Designing a minibinder for GcrE

The target is GcrE, from Corynebacterium.

Target sequence: MTVTAQPPMPDEPSEDVPSAPDMSIDAEALLLCALLWMNEGTATTRFIVEYLDPKDFYNPAYGRLFAIIAEHLSEGGLVHPATIAGRISQSGTTQPWPGRGYQMFIADIVHLNARPEQAHWYAEQVLATSYRRQFHRMAEVLVHTAEHAPEDALFETLLKHGRSQRAAWKRRTDFAISIRGIDK

Starting binder: MKKLNEESKEKFRRLLRQLLKAWKDMDEEDKEELKRKMRNIAKKLGLDEEFFEKEFDEEVKKVENQ

Structure prediction before any mutation:
Amino acid sequence: MTVTAQPPMPDEPSEDVPSAPDMSIDAEALLLCALLWMNEGTATTRFIVEYLDPKDFYNPAYGRLFAIIAEHLSEGGLVHPATIAGRISQSGTTQPWPGRGYQMFIADIVHLNARPEQAHWYAEQVLATSYRRQFHRMAEVLVHTAEHAPEDALFETLLKHGRSQRAAWKRRTDFAISIRGIDK
Amino acid sequence: MKKLNEESKEKFRRLLRQLLKAWKDMDEEDKEELKRKMRNIAKKLGLDEEFFEKEFDEEVKKVENQ
Repeated sequence: MTVTAQPPMPDEPSEDVPSAPDMSIDAEALLLCALLWMNEGTATTRFIVEYLDPKDFYNPAYGRLFAIIAEHLSEGGLVHPATIAGRISQSGTTQPWPGRGYQMFIADIVHLNARPEQAHWYAEQVLATSYRRQFHRMAEVLVHTAEHAPEDALFETLLKHGRSQRAAWKRRTDFAISIRGIDK
Repeated sequence: MKKLNEESKEKFRRLLRQLLKAWKDMDEEDKEELKRKMRNIAKKLGLDEEFFEKEFDEEVKKVENQ
């Protein structure tokens, strides 16, 4: 068993990813569910909101919702599904939400079995997948560089991306350390 | 204790009002799905089924009369 203990999972299938989307095991949706029920928040949930970026979310709509939550909290608002839904309603509907509008989008998230005290586990998973995506994006750039860049630029490009990846790894790993410090 | 139960009820009513704004524009499948999800939310808040059914039906009537 690793130091990254598995989050308490809802009634969901085994470790294998199902072939169809299943929001009950989606760490991004579970994190947002946990954050939407935070109210004033705790030191831990407030740190998560401050530490993560919308870009850490693979799903752009989840990133957009996260940004709205973060902005609401920074303004001193209580974070609750009703307050966030009201904020979205007041900002207008010119930017469509996926599927059947923001009402169903919010319902899809907030009905999940995730609680604020579980948020750190889901945030860890969101950061892990964000790091892997960033690494994959770098690999694509390096392949492109190998195919098209002048030979004398190849090594410096590799070094530039290597330094960026080292920083991304530190950000990923420092999260767990920071969270443990808050809980103690 | 009494204050927490009343606070949960008010939070649920606010959420219900927000999420049912588009009720009239939903097809029957979406209406059924939204009701199921709102029932789960009420359960998470510790609200009993009789309270949920009453509040849901009342809000639907309000929205349909607008």

All structures and binding effects described here are computed, not measured.

Trial 1. The prediction for Lys11→Met + Leu19→Phe + Asp30→Leu + Lys37→Arg is much weaker binding. In the binder's first helix, Met11 trades contacts with target Asn39 and His80 for one with Trp37, while Phe19 shifts from target Gln103 to Ala85. In the second helix, Leu30 cannot form the aspartate's salt bridge to target Arg100, though Arg37 keeps the one to Asp108. Lost polar contacts may contribute, but no single mutation can be blamed. The starting design remains the parent.

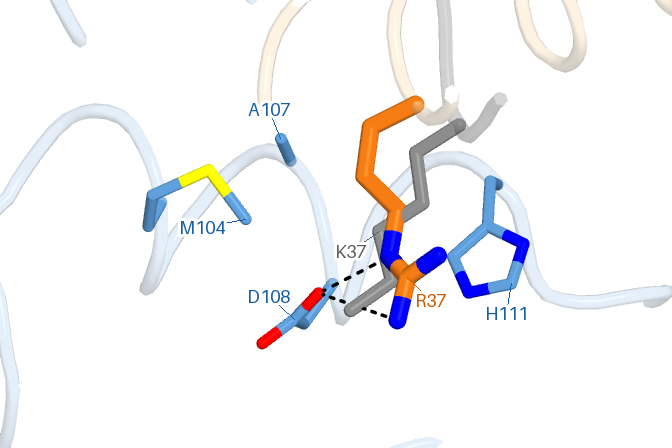
Lys37→Arg, with the old side chain in gray, the new one in orange, and target Met104, Ala107, Asp108 and His111 in blue. Throughout, dashed lines are the polar contacts of just the one model drawn; the description keeps to bonds found in a majority of the models.

Trial 2. With Ala22→Thr, predicted binding gets worse. Binder Ala22 sits in the loop between the helices and rests against target Gln103, which threonine only grazes. A branched side chain may fit this spot less comfortably than a lone methyl group.

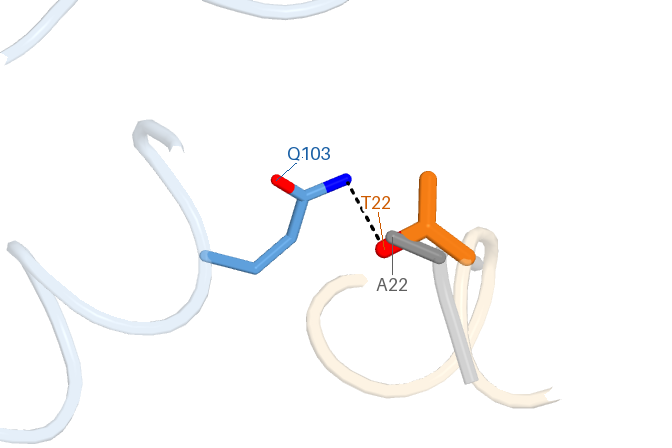
Ala22→Thr next to target Gln103.

Trial 3. Leu19→Ile + Ala22→Ser + Glu33→Leu + Lys37→Ser likely disfavors complex formation strongly. The model cannot place this binder reliably, so its new contacts are unknown. In the parent, Glu33 and Lys37 form salt bridges with target Arg100 and Asp108, and removing both charges is one possible cause.

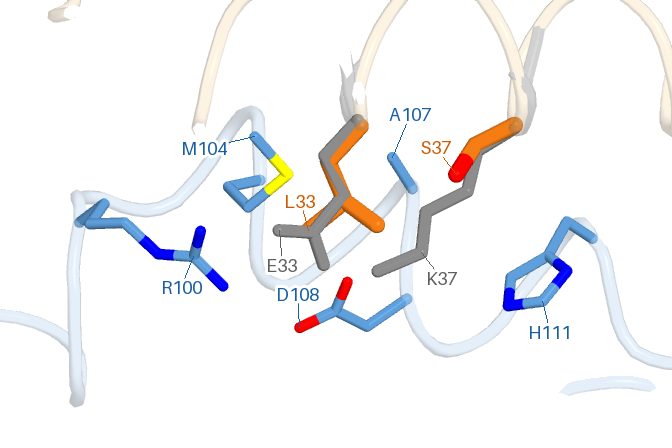
Lys37→Ser and Glu33→Leu overlaid on the parent's pose, with target Arg100, Met104, Asp108 and His111.

Trial 4. The binder with Gln18→Tyr + Leu34→Ala + Lys37→Leu + Leu45→Ser should bind far less avidly than the parent. Tyr18 extends beyond target Ala85 to Gly86 and Ser89, but Leu37 gives up the salt bridge to Asp108, and little Ser45 hardly reaches target Trp37. Binder Leu19 also loses Ile106 and Ala107, and Glu33 loses its bridge to Arg100. Together, these losses seem to outweigh the gains.

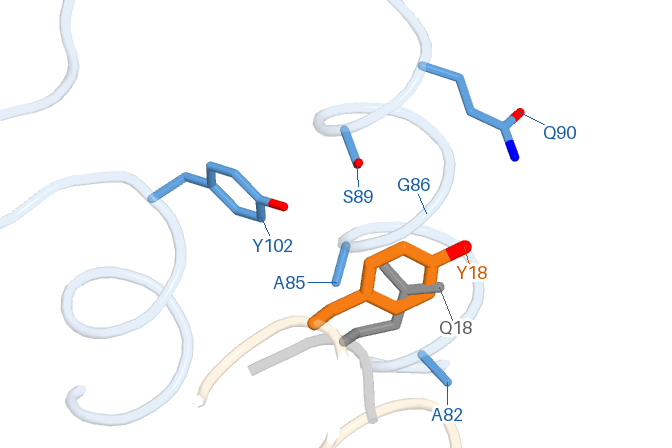
Gln18→Tyr among target Ala82, Ala85, Gly86 and Ser89.

Trial 5. Lys11→Asn + Asp30→Trp + Leu34→Val + Lys44→Met brings a large loss in computed affinity. Asn11 drops the hydrogen bond to target Asn39, and Trp30 touches Arg100 without a salt bridge. Met44 lies against target Trp37, His111 and Asn113, but lacks lysine's hydrogen bonds to the backbone of Val110 and Leu112. The added packing, including Val34 on target Met104, apparently does not compensate.

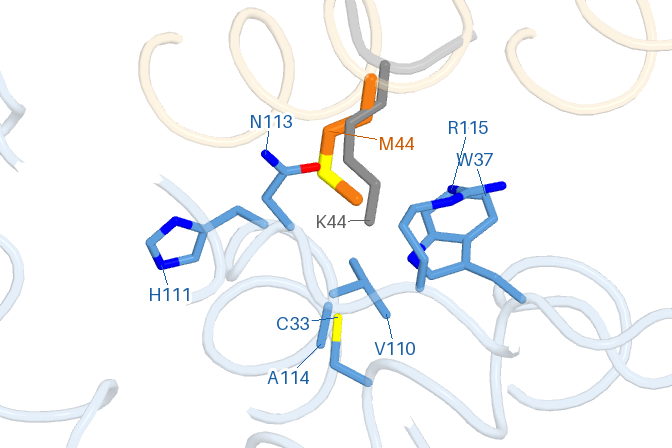
Lys44→Met near target Trp37, Val110, His111 and Asn113.

Trial 6. Leu15→Thr + Leu19→Trp + Lys21→Ser + Ile41→Leu may make the binder far less potent at binding GcrE. No dependable complex emerges. Three hydrophobic contacts are altered at once: the parent has Leu15 on target Pro81 and Ala82, Leu19 on Gln103, Ile106 and Ala107, and Ile41 on Trp37, Val110 and His111. Their separate effects cannot be untangled.

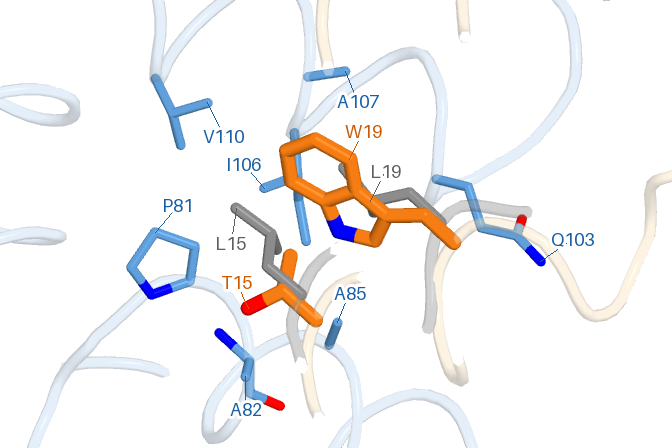
Leu19→Trp and Leu15→Thr with target Pro81, Ala82, Gln103, Ile106 and Ala107.

Trial 7. For Gln18→Asn + Ala22→His + Lys37→Ser + Leu45→Trp, the calculation gives much weaker binding. The binder's position is again uncertain. Serine cannot reproduce the salt bridge from Lys37 to target Asp108, and histidine puts a ring where even threonine fared worse than alanine, but neither explanation is tested alone here.

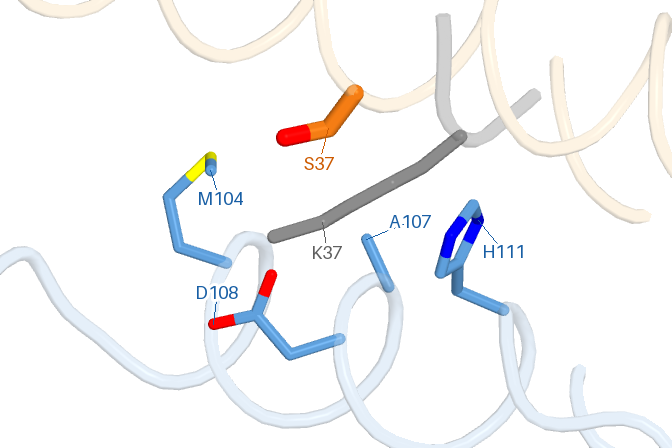
Lys37→Ser with target Met104, Ala107, Asp108 and His111.

Trial 8. When it comes to Leu19→His, predicted binding gets much worse. This one mutation is enough to leave the model without a trustworthy arrangement. Binder Leu19 lies against target Gln103, Ile106 and Ala107, a largely nonpolar patch that probably offers a polar ring little in return for shedding its water.

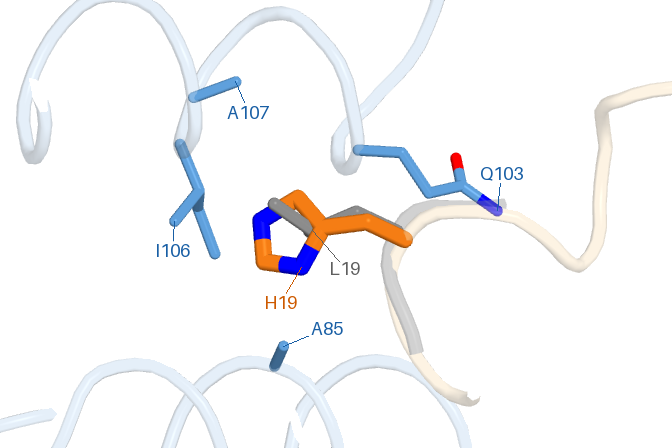
Leu19→His beside target Ala85, Gln103, Ile106 and Ala107.

Trial 9. Leu19→Arg likely works heavily against complex formation. Here too, the binder cannot be placed with confidence. None of the leucine's target partners is acidic, so arginine would presumably bring a long, charged side chain into the patch with nothing to neutralize it.

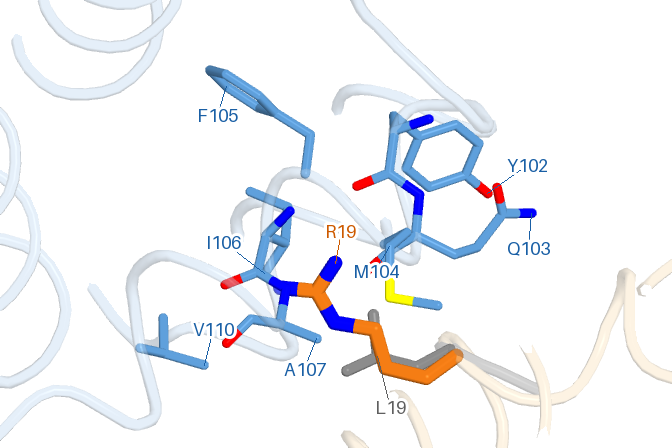
Leu19→Arg overlaid on the parent's pose, near target Gln103, Ile106 and Ala107.

Trial 10. With Leu15→Phe + Leu19→Ala + Lys21→Tyr + Lys37→Gln, the binder should hold the target far less avidly than the parent does. There is no reliable structure to inspect. Ala19 removes most of a hydrophobic side chain, Phe15 adds bulk where leucine met target Pro81 and Ala82, and Gln37 has no charge to pair with Asp108. Any of these could matter.

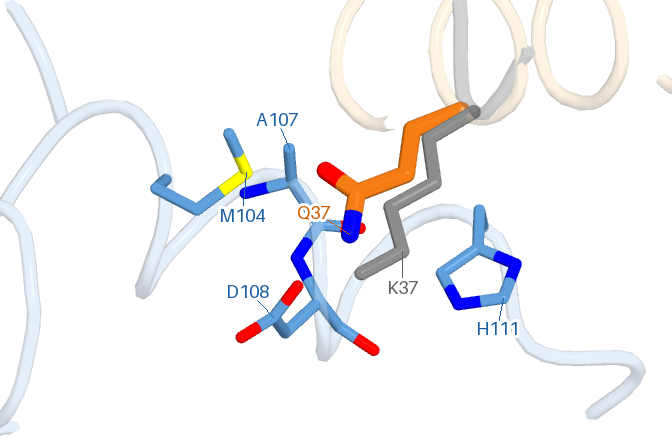
Lys37→Gln overlaid on the parent's pose, with target Met104, Ala107, Asp108 and His111.

Trial 11. Variant Leu34→Met shows a gain in computed affinity. Leu34, in the binder's second helix, only skims target Met104 and Ala107, whereas methionine settles against both and also reaches Gln103. Its longer, flexible side chain seems to close a gap without introducing charge. This variant becomes the parent.

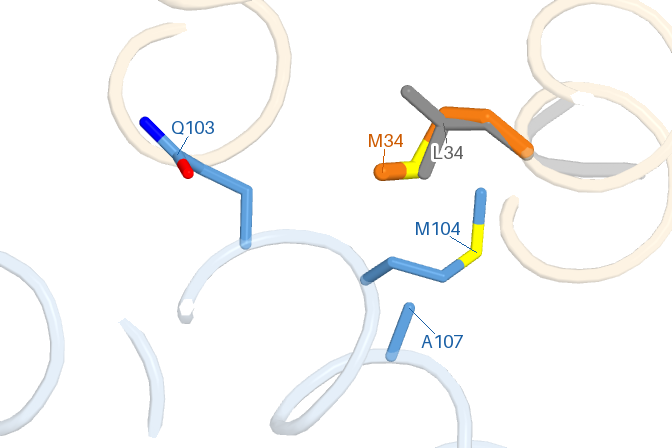
Leu34→Met against target Gln103, Met104 and Ala107.

Trial 12. Lys11→Arg may leave the binder about as potent at binding as the parent. In the current parent, Lys11 contacts only target His80. Arginine keeps that contact and adds a hydrogen bond to Asn39, but binder Asn40 loses one to the backbone of target His111. The two changes may offset each other, and Lys11 stays.

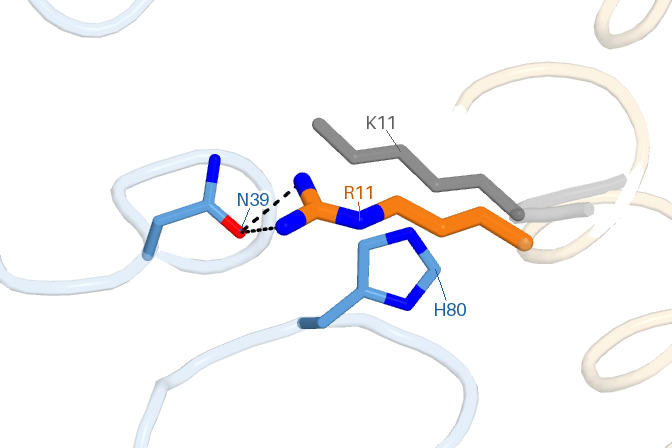
Lys11→Arg with target Asn39 and His80.

Trial 13. The computed result for Leu19→Glu is much weaker binding. Glutamate still touches target Gln103 and Ile106 but loses Ala107, and the backbone hydrogen bond from binder Asn40 to target His111 disappears. Taken with histidine and arginine, this suggests that the patch facing position 19 dislikes polar groups, whatever their charge.

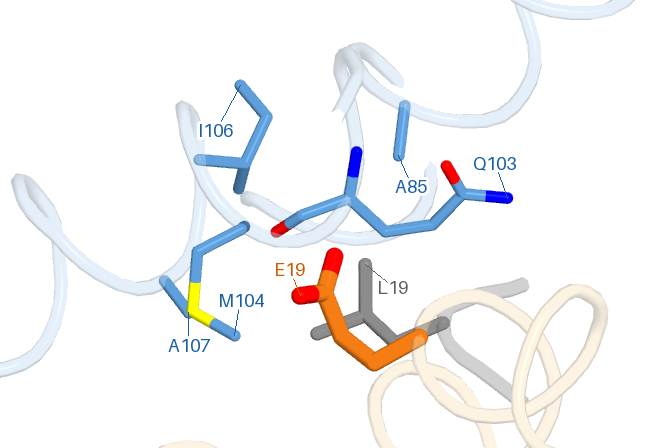
Leu19→Glu near target Gln103, Ile106 and Ala107.

Trial 14. With Lys37→His, predicted binding stays about where it was. Histidine preserves the packing on target Ala107, Asp108 and His111, and replaces the salt bridge to Asp108 with a hydrogen bond. Elsewhere, binder Arg14 and Lys44 gain contacts with target Ala82 and Trp37, respectively, while Asn40 loses its backbone hydrogen bond. A salt bridge thus appears dispensable here, at least when a polar link remains. The parent keeps Lys37.

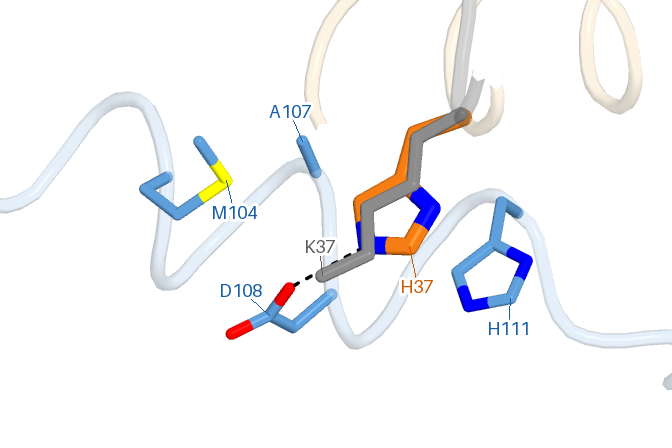
Lys37→His with target Ala107, Asp108 and His111.

Trial 15. Leu15→Val + Leu19→Lys + Asn40→Arg + Lys44→Asn likely hinders complex formation severely. The model finds no convincing placement. A charge at binder position 19 is a reasonable suspect, given the single mutations there. However, this variant also shortens Leu15 and replaces both residues that hydrogen-bond to the target backbone from Val110 to Leu112.

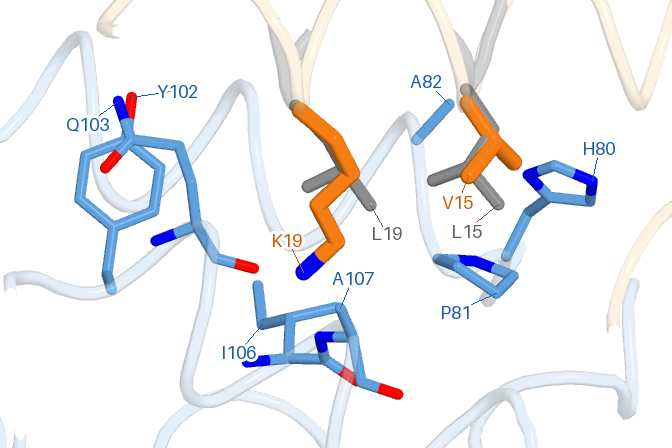
Leu19→Lys and Leu15→Val overlaid on the parent's pose, with target Pro81, Ala82, Gln103, Ile106 and Ala107.

Trial 16. The binder carrying Lys44→Val should bind less avidly than the parent. Lys44, late in the second helix, donates hydrogen bonds to the backbone of target Val110 and Leu112, where a helix gives way to a loop. Valine's short hydrocarbon side chain cannot do this and touches only Asn113. Leaving those backbone carbonyls without their partner probably accounts for the decline.

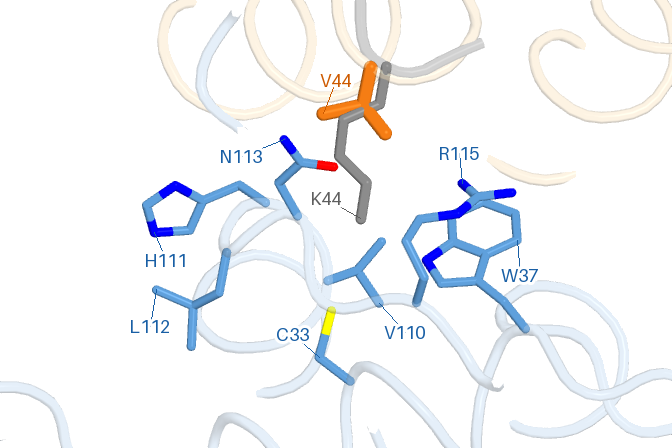
Lys44→Val near target Val110, Leu112 and Asn113.

Trial 17. Leu19→Val + Lys21→Asn + Asp30→Tyr + Leu45→Val yields a gain in computed affinity. Lys21 scarcely met the target, whereas Asn21 hydrogen-bonds to Tyr102 and Gln103. Tyr30 exchanges the salt bridge to target Arg100 for packing on both Arg100 and Met104. Val19 stays nonpolar but touches only Gln103, and Val45 remains on target Trp37. Binder Gln18 gains target Gly86 and Lys44 gains Trp37, though Asn40 loses its backbone hydrogen bond. The new contacts plausibly outweigh those lost, but the credit belongs to the set, and all four mutations are kept.

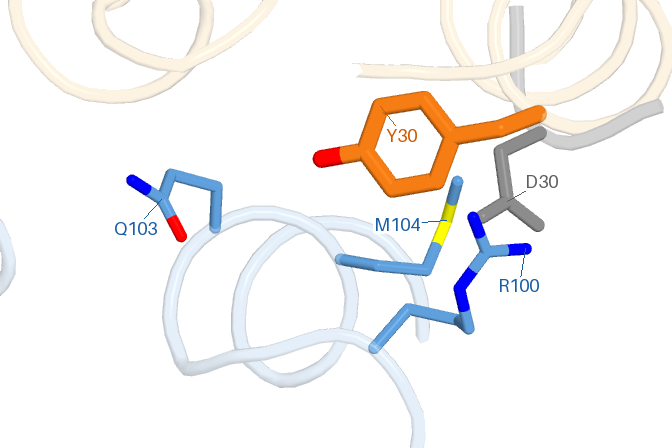
Asp30→Tyr with target Arg100, Gln103 and Met104.

The best design is this last variant, Leu19→Val + Lys21→Asn + Asp30→Tyr + Leu34→Met + Leu45→Val relative to the start. It is predicted to bind far better than the starting binder, with a confidently modelled interface.

Final binder: MKKLNEESKEKFRRLLRQVLNAWKDMDEEYKEEMKRKMRNIAKKVGLDEEFFEKEFDEEVKKVENQ

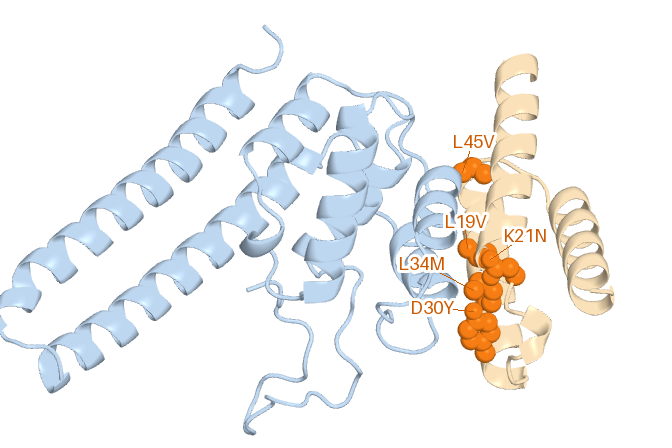
The final complex, with the target in pale blue, the binder in pale orange, and side chains that differ from the start as orange spheres.

What does GcrE want from a binder? The predictions favor nonpolar packing along the target helix carrying Gln103, Met104 and Ala107. Methionine at binder position 34 is the one improvement shown in isolation, and position 19 suits an aliphatic side chain such as leucine or valine. Binder Leu15 covers target Pro81 and Ala82, while Ile41 and Val45 meet target Trp37, although these positions are never varied alone.

Around that core, the predictions favor well-placed polar groups: lysine at binder position 44 for the backbone of target Val110 and Leu112, and lysine or histidine at 37 for target Asp108. Lysine and arginine do about equally well at 11. Asn21 and Tyr30 are supported only as part of a combination, and in that design binder Asp27 supplies a salt bridge to target Arg100.

The changes to avoid, by these predictions, are polar or charged side chains at binder position 19, replacing Ala22 with something bulkier such as threonine, and giving up the hydrogen bonds of Lys44 for a hydrophobic contact.